# Mutating a minibinder against a DinB-like protein

The target is a DinB-like domain-containing protein from Bacillales.

Target sequence: MSEQKRKILEHYEQSIAWASGLRVLTEEQWRTPIAEGKWTIAEIIGHLHPWDEFVVSQRLPYLFKNAPLPKGPNAEDINQQAAAISRKRTKEDTISEFVAGRRKLITAIEQLEDELWTQTFRIGQTELSLFSYFSSLAEHDEHHFGQIRQICHARS

Starting binder: MKELTKEEKELKEIYEKLKKKGFDIILSMDSPDNDGPWLRIIDENVNLQFSLKMIKKYFPELLK

Modelled complex:
Amino acid sequence: MSEQKRKILEHYEQSIAWASGLRVLTEEQWRTPIAEGKWTIAEIIGHLHPWDEFVVSQRLPYLFKNAPLPKGPNAEDINQQAAAISRKRTKEDTISEFVAGRRKLITAIEQLEDELWTQTFRIGQTELSLFSYFSSLAEHDEHHFGQIRQICHARS
Amino acid sequence: MKELTKEEKELKEIYEKLKKKGFDIILSMDSPDNDGPWLRIIDENVNLQFSLKMIKKYFPELLK
């Protein structure tokens, strides 16, 4: 297994374990904005899920094809829709959906042949490798996980 | 007040450069999901989102 692939899989495995731990939050904590006027923990976790599904279904199958990539959804629309859904779902349903979707993403990453990790591809005008692509997604995760950790640390 | 942080100024410079190169790009300074600024490349709704840290660490070619 490529070292890059192993590092990416390690991130996603750790994110599942970490998100599962959020089940101990009270409903009040779960619905707490990360800062004044910003999303709640529920909305932050909820908005990650449709992007994992997009990566699995509309990105990974096409990255190394000699054909145009499927067009992505409008990001603002997807994020607002996912946030709205999270306000209506229970904590358990939101976390379970995130965990299940991320396990599908882990499986899809595991199935990528090691040779692909040495290649580049384009998304729009941007040239990426699998490692730079997934590293950017992992950094986005860690940004949000950091926000959540800080708010949970500041509460007793 | 319109005073930008060092990070915001640096990201704005990158935004202007990439926009001149023809990237379909948005600079977001204040989003509901975080406090930090982002560059979002939206070519045909492709949606690649970068903080300044991500650009410097993973996409230094965007700085050229």
């Amino acid at each position: 297994m490529s070292e890059q692939k192993r590092k990416i899989l390690e991130h996603y495995e750790q994110s599942i374990a970490w998100a599962s731990g959020l089940r101990v939050l009270t409903e009040e904590q779960w619905r707490t904005p990360i800062a004044e006027g910003k999303w709640t923990i529920a909305e932050i976790i909820g908005h990650l899920h449709p992007w994992d599904e997009f990566v699995v279904s509309q990105r990974l199958p096409y990255l190394f094809k000699n054909a145009p990539l499927p067009k992505g959804p409008n990001a603002e629309d997807i994020n607002q829709q996912a946030a709205a859904i999270s306000r209506k779902r229970t904590k358990e349903d939101t976390i379970s959906e995130f965990v299940a979707g991320r396990r599908k993403l882990i499986t899809a990453i595991e199935q990528l042949e090691d040779e692909l990790w040495t290649q580049t591809f384009r998304i729009g005008q941007t040239e990426l490798s699998l490692f730079s692509y997934f590293s950017s997604l992992a950094e986005h995760d860690e940004h949000h996980f950091g926000q959540i950790r800080q708010i949970c640390h500041a509460r007793s | 007040m319109k005073e930008l942080t060092k990070e915001e100024k640096e990201l704005k410079e990158i935004y202007e450069k990439l926009k001149k190169k023809g990237f379909d790009i948005i600079l977001s300074m204040d989003s509901p999901d975080n406090d930090g600024p982002w560059l979002r490349i939206i070519d045909e709704n492709v949606n690649l989102q970068f903080s300044l840290k991500m650009i410097k660490k993973y996409f230094p070619e965007l700085l050229k």

Every structure and binding outcome here comes from a computed prediction, not a measurement.

## Candidate 1

Q: Binder Y58, in the second helix, rests against target S135. Does the Y58A variant show enhanced predicted affinity over the template, meaning the best design so far?

A: No, predicted affinity is diminished, and no reliable bound structure emerges. Alanine probably leaves too little side chain to cover this surface.

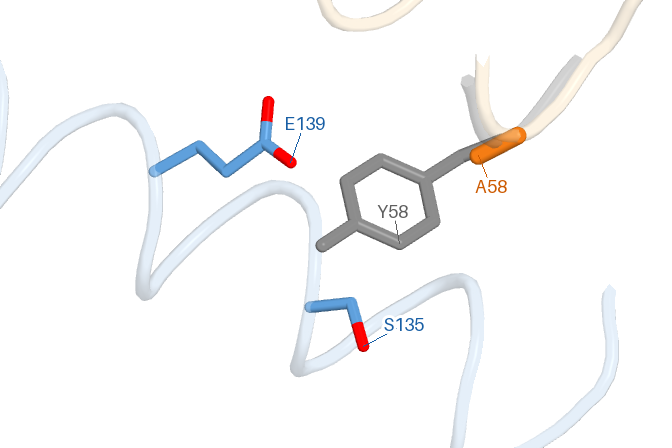
Y58A near target S135 and E139, with the old side chain gray, the new one orange and target residues blue. These views use one predicted model apiece and draw its polar contacts as dashes; the text goes by what most predictions agree on, which may be fewer bonds.

## Candidate 2

Q: Binder loop residue F23 lies against target Q125. Would the F23Y variant be expected to bind weaker than the template, or stronger?

A: Probably neither; the predictions are roughly equal, so the template stays. Tyrosine keeps the same contact, and its hydroxyl appears to add little.

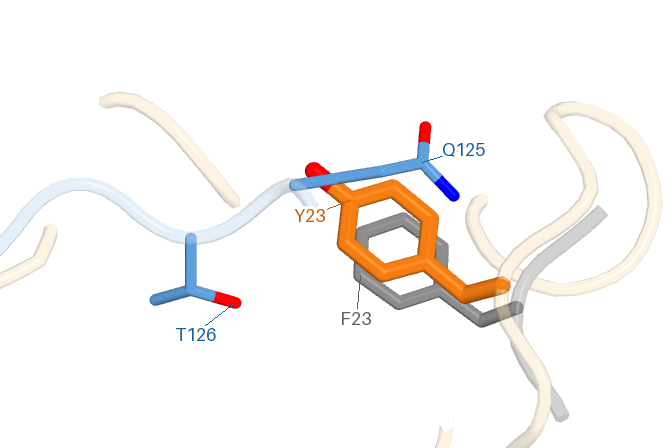
F23Y beside target Q125 and T126.

## Candidate 3

Q: In the binder's loops, D33 touches target W39 and makes a backbone hydrogen bond to H144. Binder D43 grazes target G124 and Q125, while binder V46 meets target I123 and makes a backbone bond to R59. Does D33S + D43E + V46A sacrifice predicted binding strength?

A: No, predicted strength improves, and this becomes the template. S33 keeps W39 but loses the H144 bond, and A46 only skims its partners. E43 packs against and hydrogen-bonds to Q125, plausibly through its longer reach. Binder N45 and F50 also gain target L69 and S136, respectively. No single mutation can be credited.

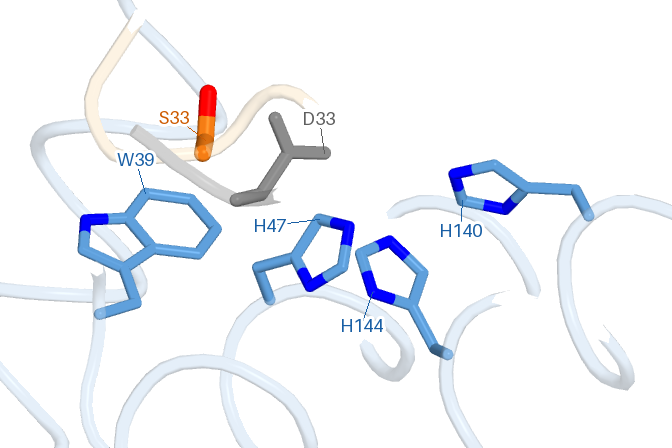
D33S among target W39, H47, H140 and H144.

## Candidate 4

Q: Binder F23 contacts target Q125, and binder loop residue G36 hardly reaches target H143. Does F23Y + G36I enhance modelled affinity over the template?

A: Yes, modelled affinity is enhanced, and both mutations carry forward. Y23 keeps Q125, while I36 packs against H143, which also gains hydrogen bonds from binder N34 and D35. Isoleucine's added bulk is the likelier cause, given F23Y's earlier neutrality, but G36I is not tested alone.

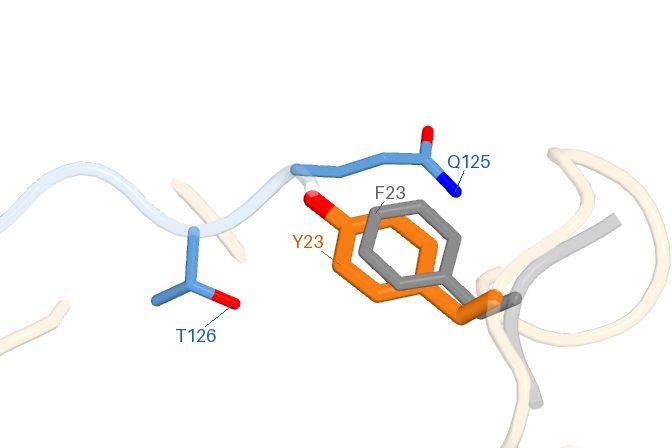
F23Y with target Q125 and T126.

## Candidate 5

Q: Binder loop residues S31, E43 and A46 hydrogen-bond to target K38, Q125 and R59, respectively. Would S31L + E43M + A46V be predicted to bind weaker than the template, or stronger?

A: Much weaker, most likely, with no dependable placement predicted. Methionine cannot replace glutamate's hydrogen bond to the Q125 backbone, though any of these mutations could be responsible.

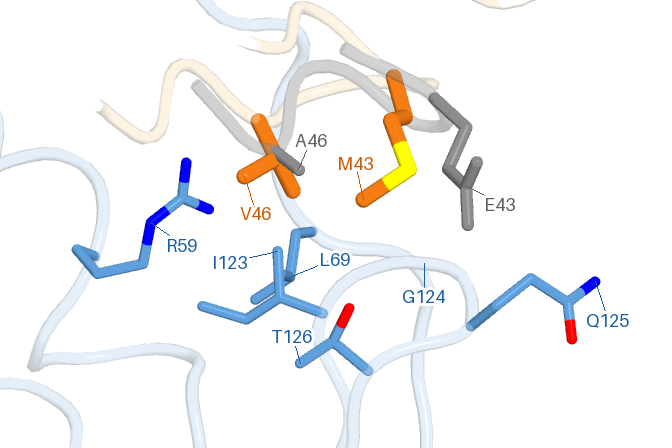
E43M and A46V near target R59, I123, G124 and Q125.

## Candidate 6

Q: Binder F59, just past the second helix, covers target L128, S132 and S136. Does F59L sacrifice computed binding strength?

A: Yes, computed strength is sacrificed. Leucine touches target T126 and L128 but leaves both serines. The broader aromatic ring probably bridges the target's strand and helix better.

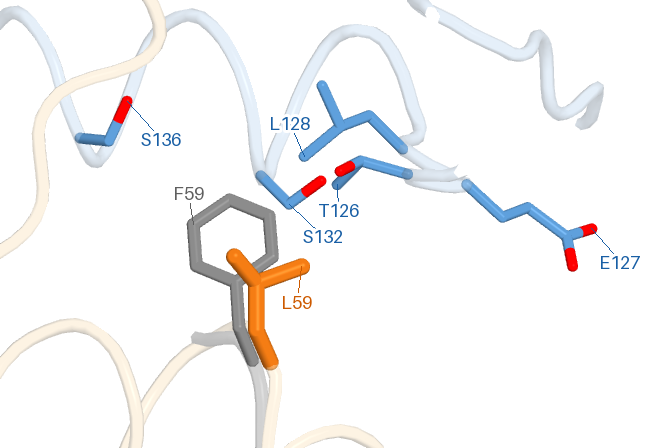
F59L near target T126, L128, S132 and S136.

## Candidate 7

Q: Binder Y23 leans on the target loop at Q125. Does Y23S enhance predicted affinity over the template?

A: No, predicted affinity is greatly diminished, and the binding arrangement becomes uncertain. Both phenylalanine and tyrosine serve here, suggesting that the ring matters more than the hydroxyl.

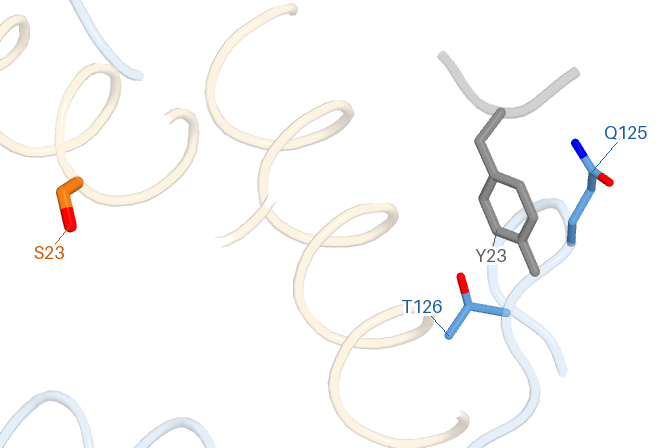
Y23S, laid onto the earlier design's pose, beside target Q125 and T126.

## Candidate 8

Q: Binder loop residue P32 nestles against target W39, and their backbones share a hydrogen bond. Would P32R be expected to bind weaker than the template, or stronger?

A: Weaker, the prediction says. Arginine keeps the backbone bond but loses the packing and approaches target R87, where like charges probably repel.

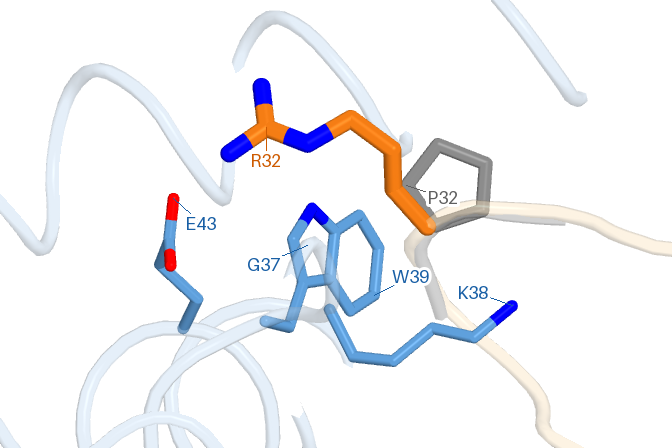
P32R near target G37, K38, W39 and E43.

## Candidate 9

Q: In a binder loop, E44 touches target G124, while N45 touches target K71 and makes a backbone bond to target R59. Does E44D + N45F sacrifice modelled binding strength?

A: Yes, modelled strength falls sharply. Those contacts all persist, and F45 adds target G72, so the contacts do not explain the loss.

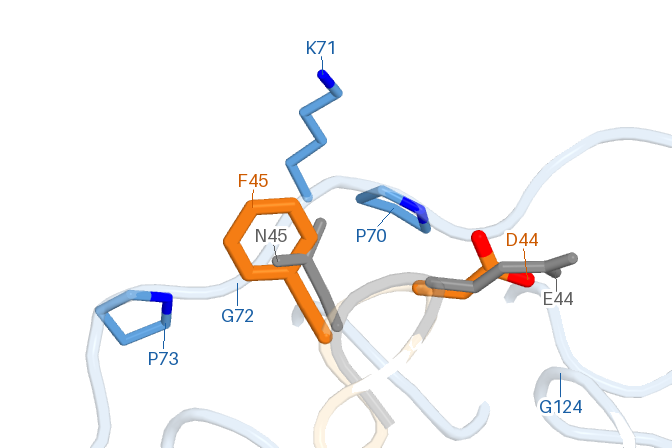
E44D and N45F near target K71, G72 and G124.

## Candidate 10

Q: Binder E44 sits against the target loop at G124. Does E44N enhance computed affinity over the template?

A: Yes, computed affinity is enhanced, and N44 joins the template. The G124 contact is unchanged and offers no explanation, though shedding a negative charge while staying polar may help.

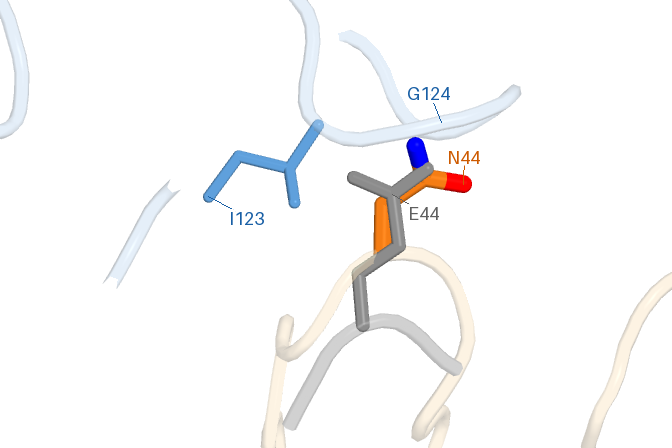
E44N beside target I123 and G124.

## Candidate 11

Q: Binder loop residue N34 makes a backbone bond to target K38, and binder helix residue M54 spans target S136, E139 and H140. Would N34S + M54A be predicted to bind weaker than the template, or stronger?

A: Stronger, by prediction, and both mutations are kept. S34 retains K38 and hydrogen-bonds to target H143, while A54 touches only E139. Binder S33 gains a backbone bond to target Q147 as binder D35 releases H143 and Q147. The rearranged bonds may outweigh the lost packing, but neither mutation is isolated.

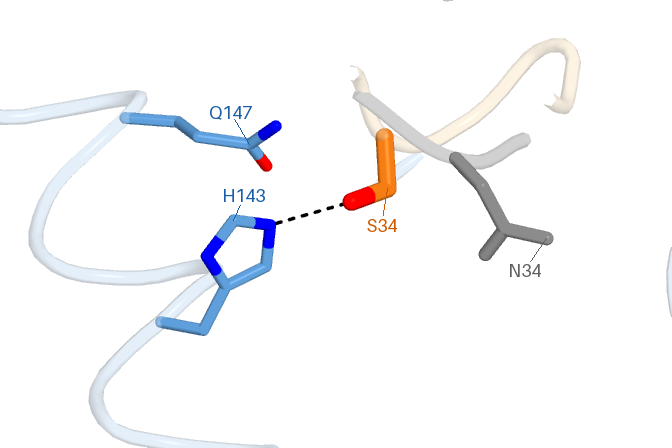
N34S beside target H143 and Q147.

## Candidate 12

Q: Binder strand residue L39 and loop residue I42 have no lasting target contact, whereas binder F59 meets target L128 and S132. Does L39I + I42T + F59L sacrifice predicted binding strength?

A: Yes, predicted strength drops. I39 and T42 remain unengaged, L59 keeps only L128, and binder W38 loses target H140. The decline echoes F59L alone, although the other mutations may contribute.

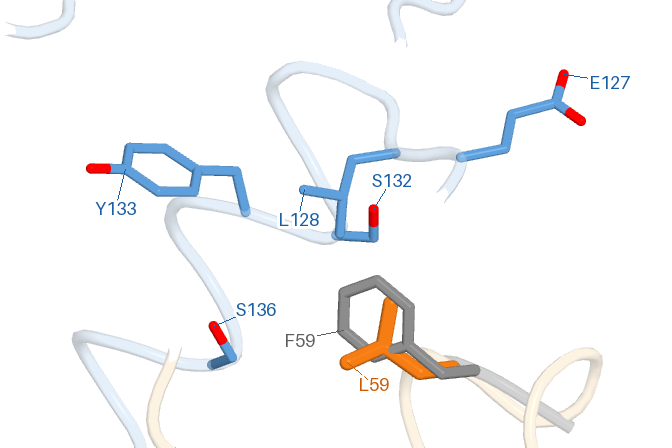
F59L among target L128, S132, Y133 and S136.

## Candidate 13

Q: Binder strand residue I41 brushes target T126, and binder Y58 lies along target S132 and S135. Does I41T + Y58W enhance modelled affinity over the template?

A: No, modelled affinity is greatly diminished. T41 still brushes T126, W58 trades S132 for target F131, and binder F50 and A54 lose their packing on that helix. The larger ring may unseat its neighbors, or threonine may unsettle the binder's strand.

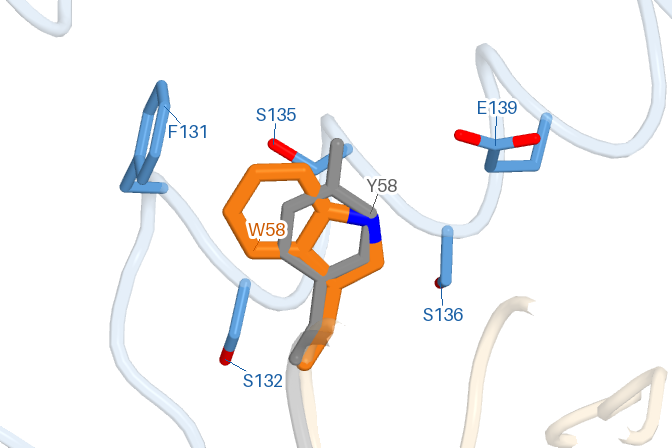
Y58W near target F131, S132 and S135.

## Candidate 14

Q: Binder N47, in the third strand, only skims target F54, R59, G72 and P73. Would N47G be expected to bind weaker than the template, or stronger?

A: Far weaker, according to the prediction. G47 holds no stable contact, and binder N45 loses its bonds to target R59 and L69. Glycine's flexibility may loosen the adjoining loop.

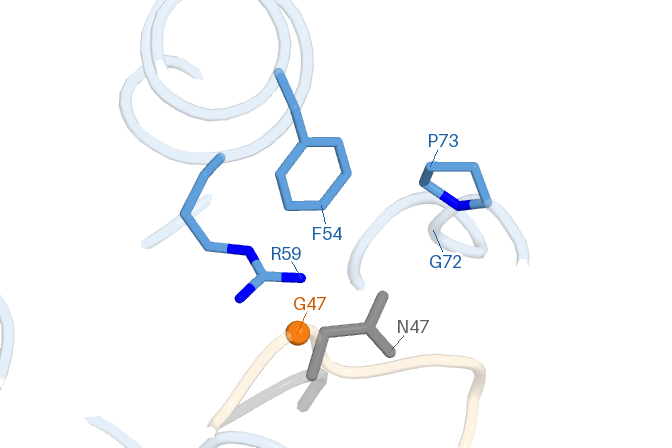
N47G near target F54, R59, G72 and P73.

## Candidate 15

Q: Binder N45 bonds to target R59 and L69 and lies along P70 and K71. Binder strand residue L48 fits against target T126, L128 and Y133. Does N45T + L48A sacrifice computed binding strength?

A: Yes, much computed strength is lost, and the binder shifts position. T45 now meets Y133, A48 merely grazes target S136 and L137, and binder W38 leaves target H140 and H143. Losing a hydrophobic anchor, a polar one or both could explain this.

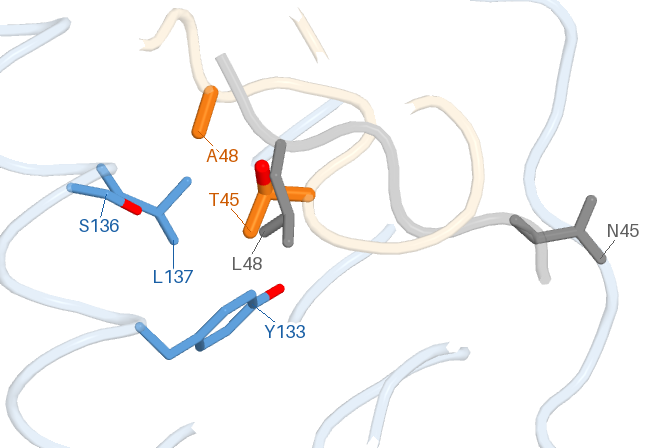
N45T and L48A near target Y133, S136 and L137, with the old binder laid onto the new pose.

## Candidate 16

Q: Binder strand residue W38 covers target H140 and H143, while binder E43 touches target G124 and bonds to the Q125 backbone. Does W38T + E43Y enhance predicted affinity over the template?

A: No, predicted affinity is sharply diminished. T38 loses both histidines, probably being too short. Y43 meets target I123 and G124 without the Q125 bond, and binder G22 loses its own bond to Q125. Either mutation could be costly.

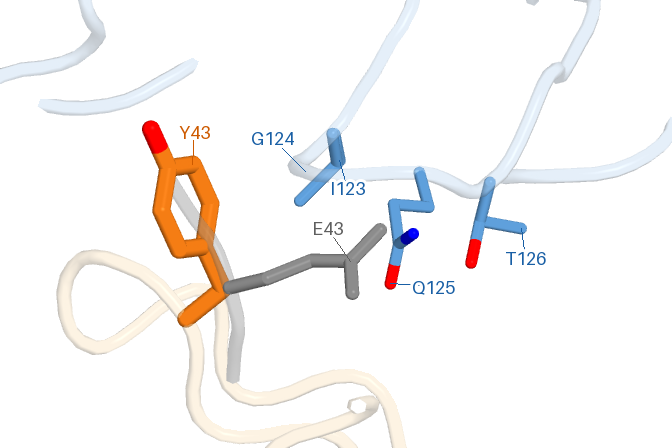
E43Y beside target I123, G124, Q125 and T126.

## Candidate 17

Q: Binder loop residue D30 forms a salt bridge with target K38. On the binder's strands, L39 has no regular partner and Q49 grazes target S136 and H140. Would D30G + L39I + Q49D be predicted to bind weaker than the template, or stronger?

A: Much weaker is the prediction. None of the new residues holds a contact, and binder W38 loses target H140 and H143. The missing charge pair is a plausible cause, though not an isolated one.

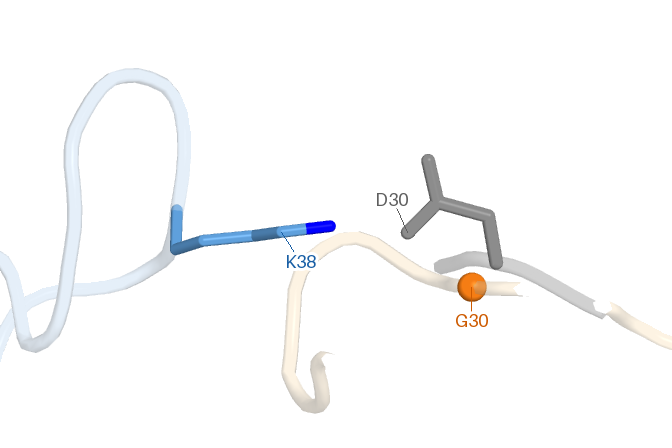
D30G beside target K38.

## Candidate 18

Q: Binder N47 lightly touches target F54, R59, G72 and P73, and binder F59 rests on target L128 and S132. Does N47G + F59L sacrifice modelled binding strength?

A: Yes, modelled strength is sacrificed. G47 grazes target W51, and L59 keeps both partners. Binder N44 and N45 exchange target G124 and R59 for bonds to G72, a rearrangement that may explain why the loss is milder than with N47G alone.

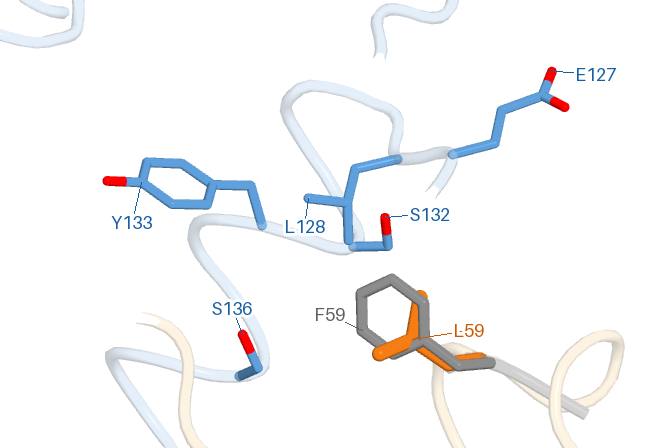
F59L with target L128, S132, Y133 and S136.

## The final design

Candidate 11 is the overall best and is predicted to bind far better than the start. It carries F23Y + D33S + N34S + G36I + D43E + E44N + V46A + M54A.

Final binder: MKELTKEEKELKEIYEKLKKKGYDIILSMDSPSSDIPWLRIIENNANLQFSLKAIKKYFPELLK

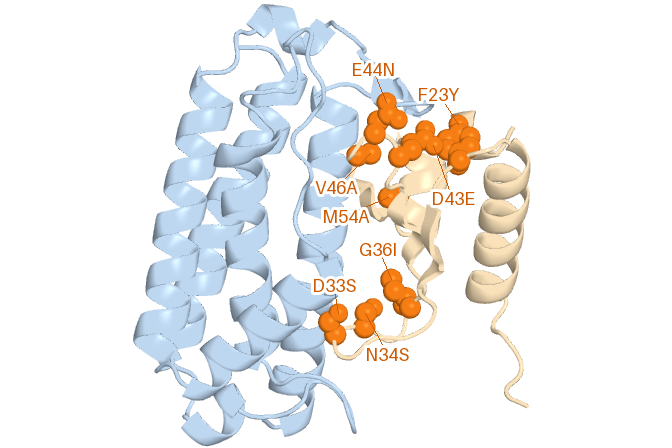
The final complex, with the target pale blue, the binder pale orange and side chains that differ from the start as orange spheres.

## What this target wants

Along the target's stretch from Q125 to S135, the predictions favor binder rings: phenylalanine or tyrosine at 23, tyrosine at 58 and phenylalanine at 59. Single mutations also favor proline at binder position 32, against target W39, and asparagine at binder positions 44 and 47.

Evidence from combined mutations is less certain. It favors an acidic binder D30 opposite target K38, bulky binder I36 and W38 around target H143, and a hydrophobic binder L48 against target L128 and Y133. Polar binder E43 and N45 suit the target's loop backbones, while small side chains suffice at binder positions 33, 34, 46 and 54.

The predictions discourage removing those rings, placing positive charge near target R87, or putting glycine at binder position 47, where a residue with little direct contact appears to support its neighbors' hydrogen bonds.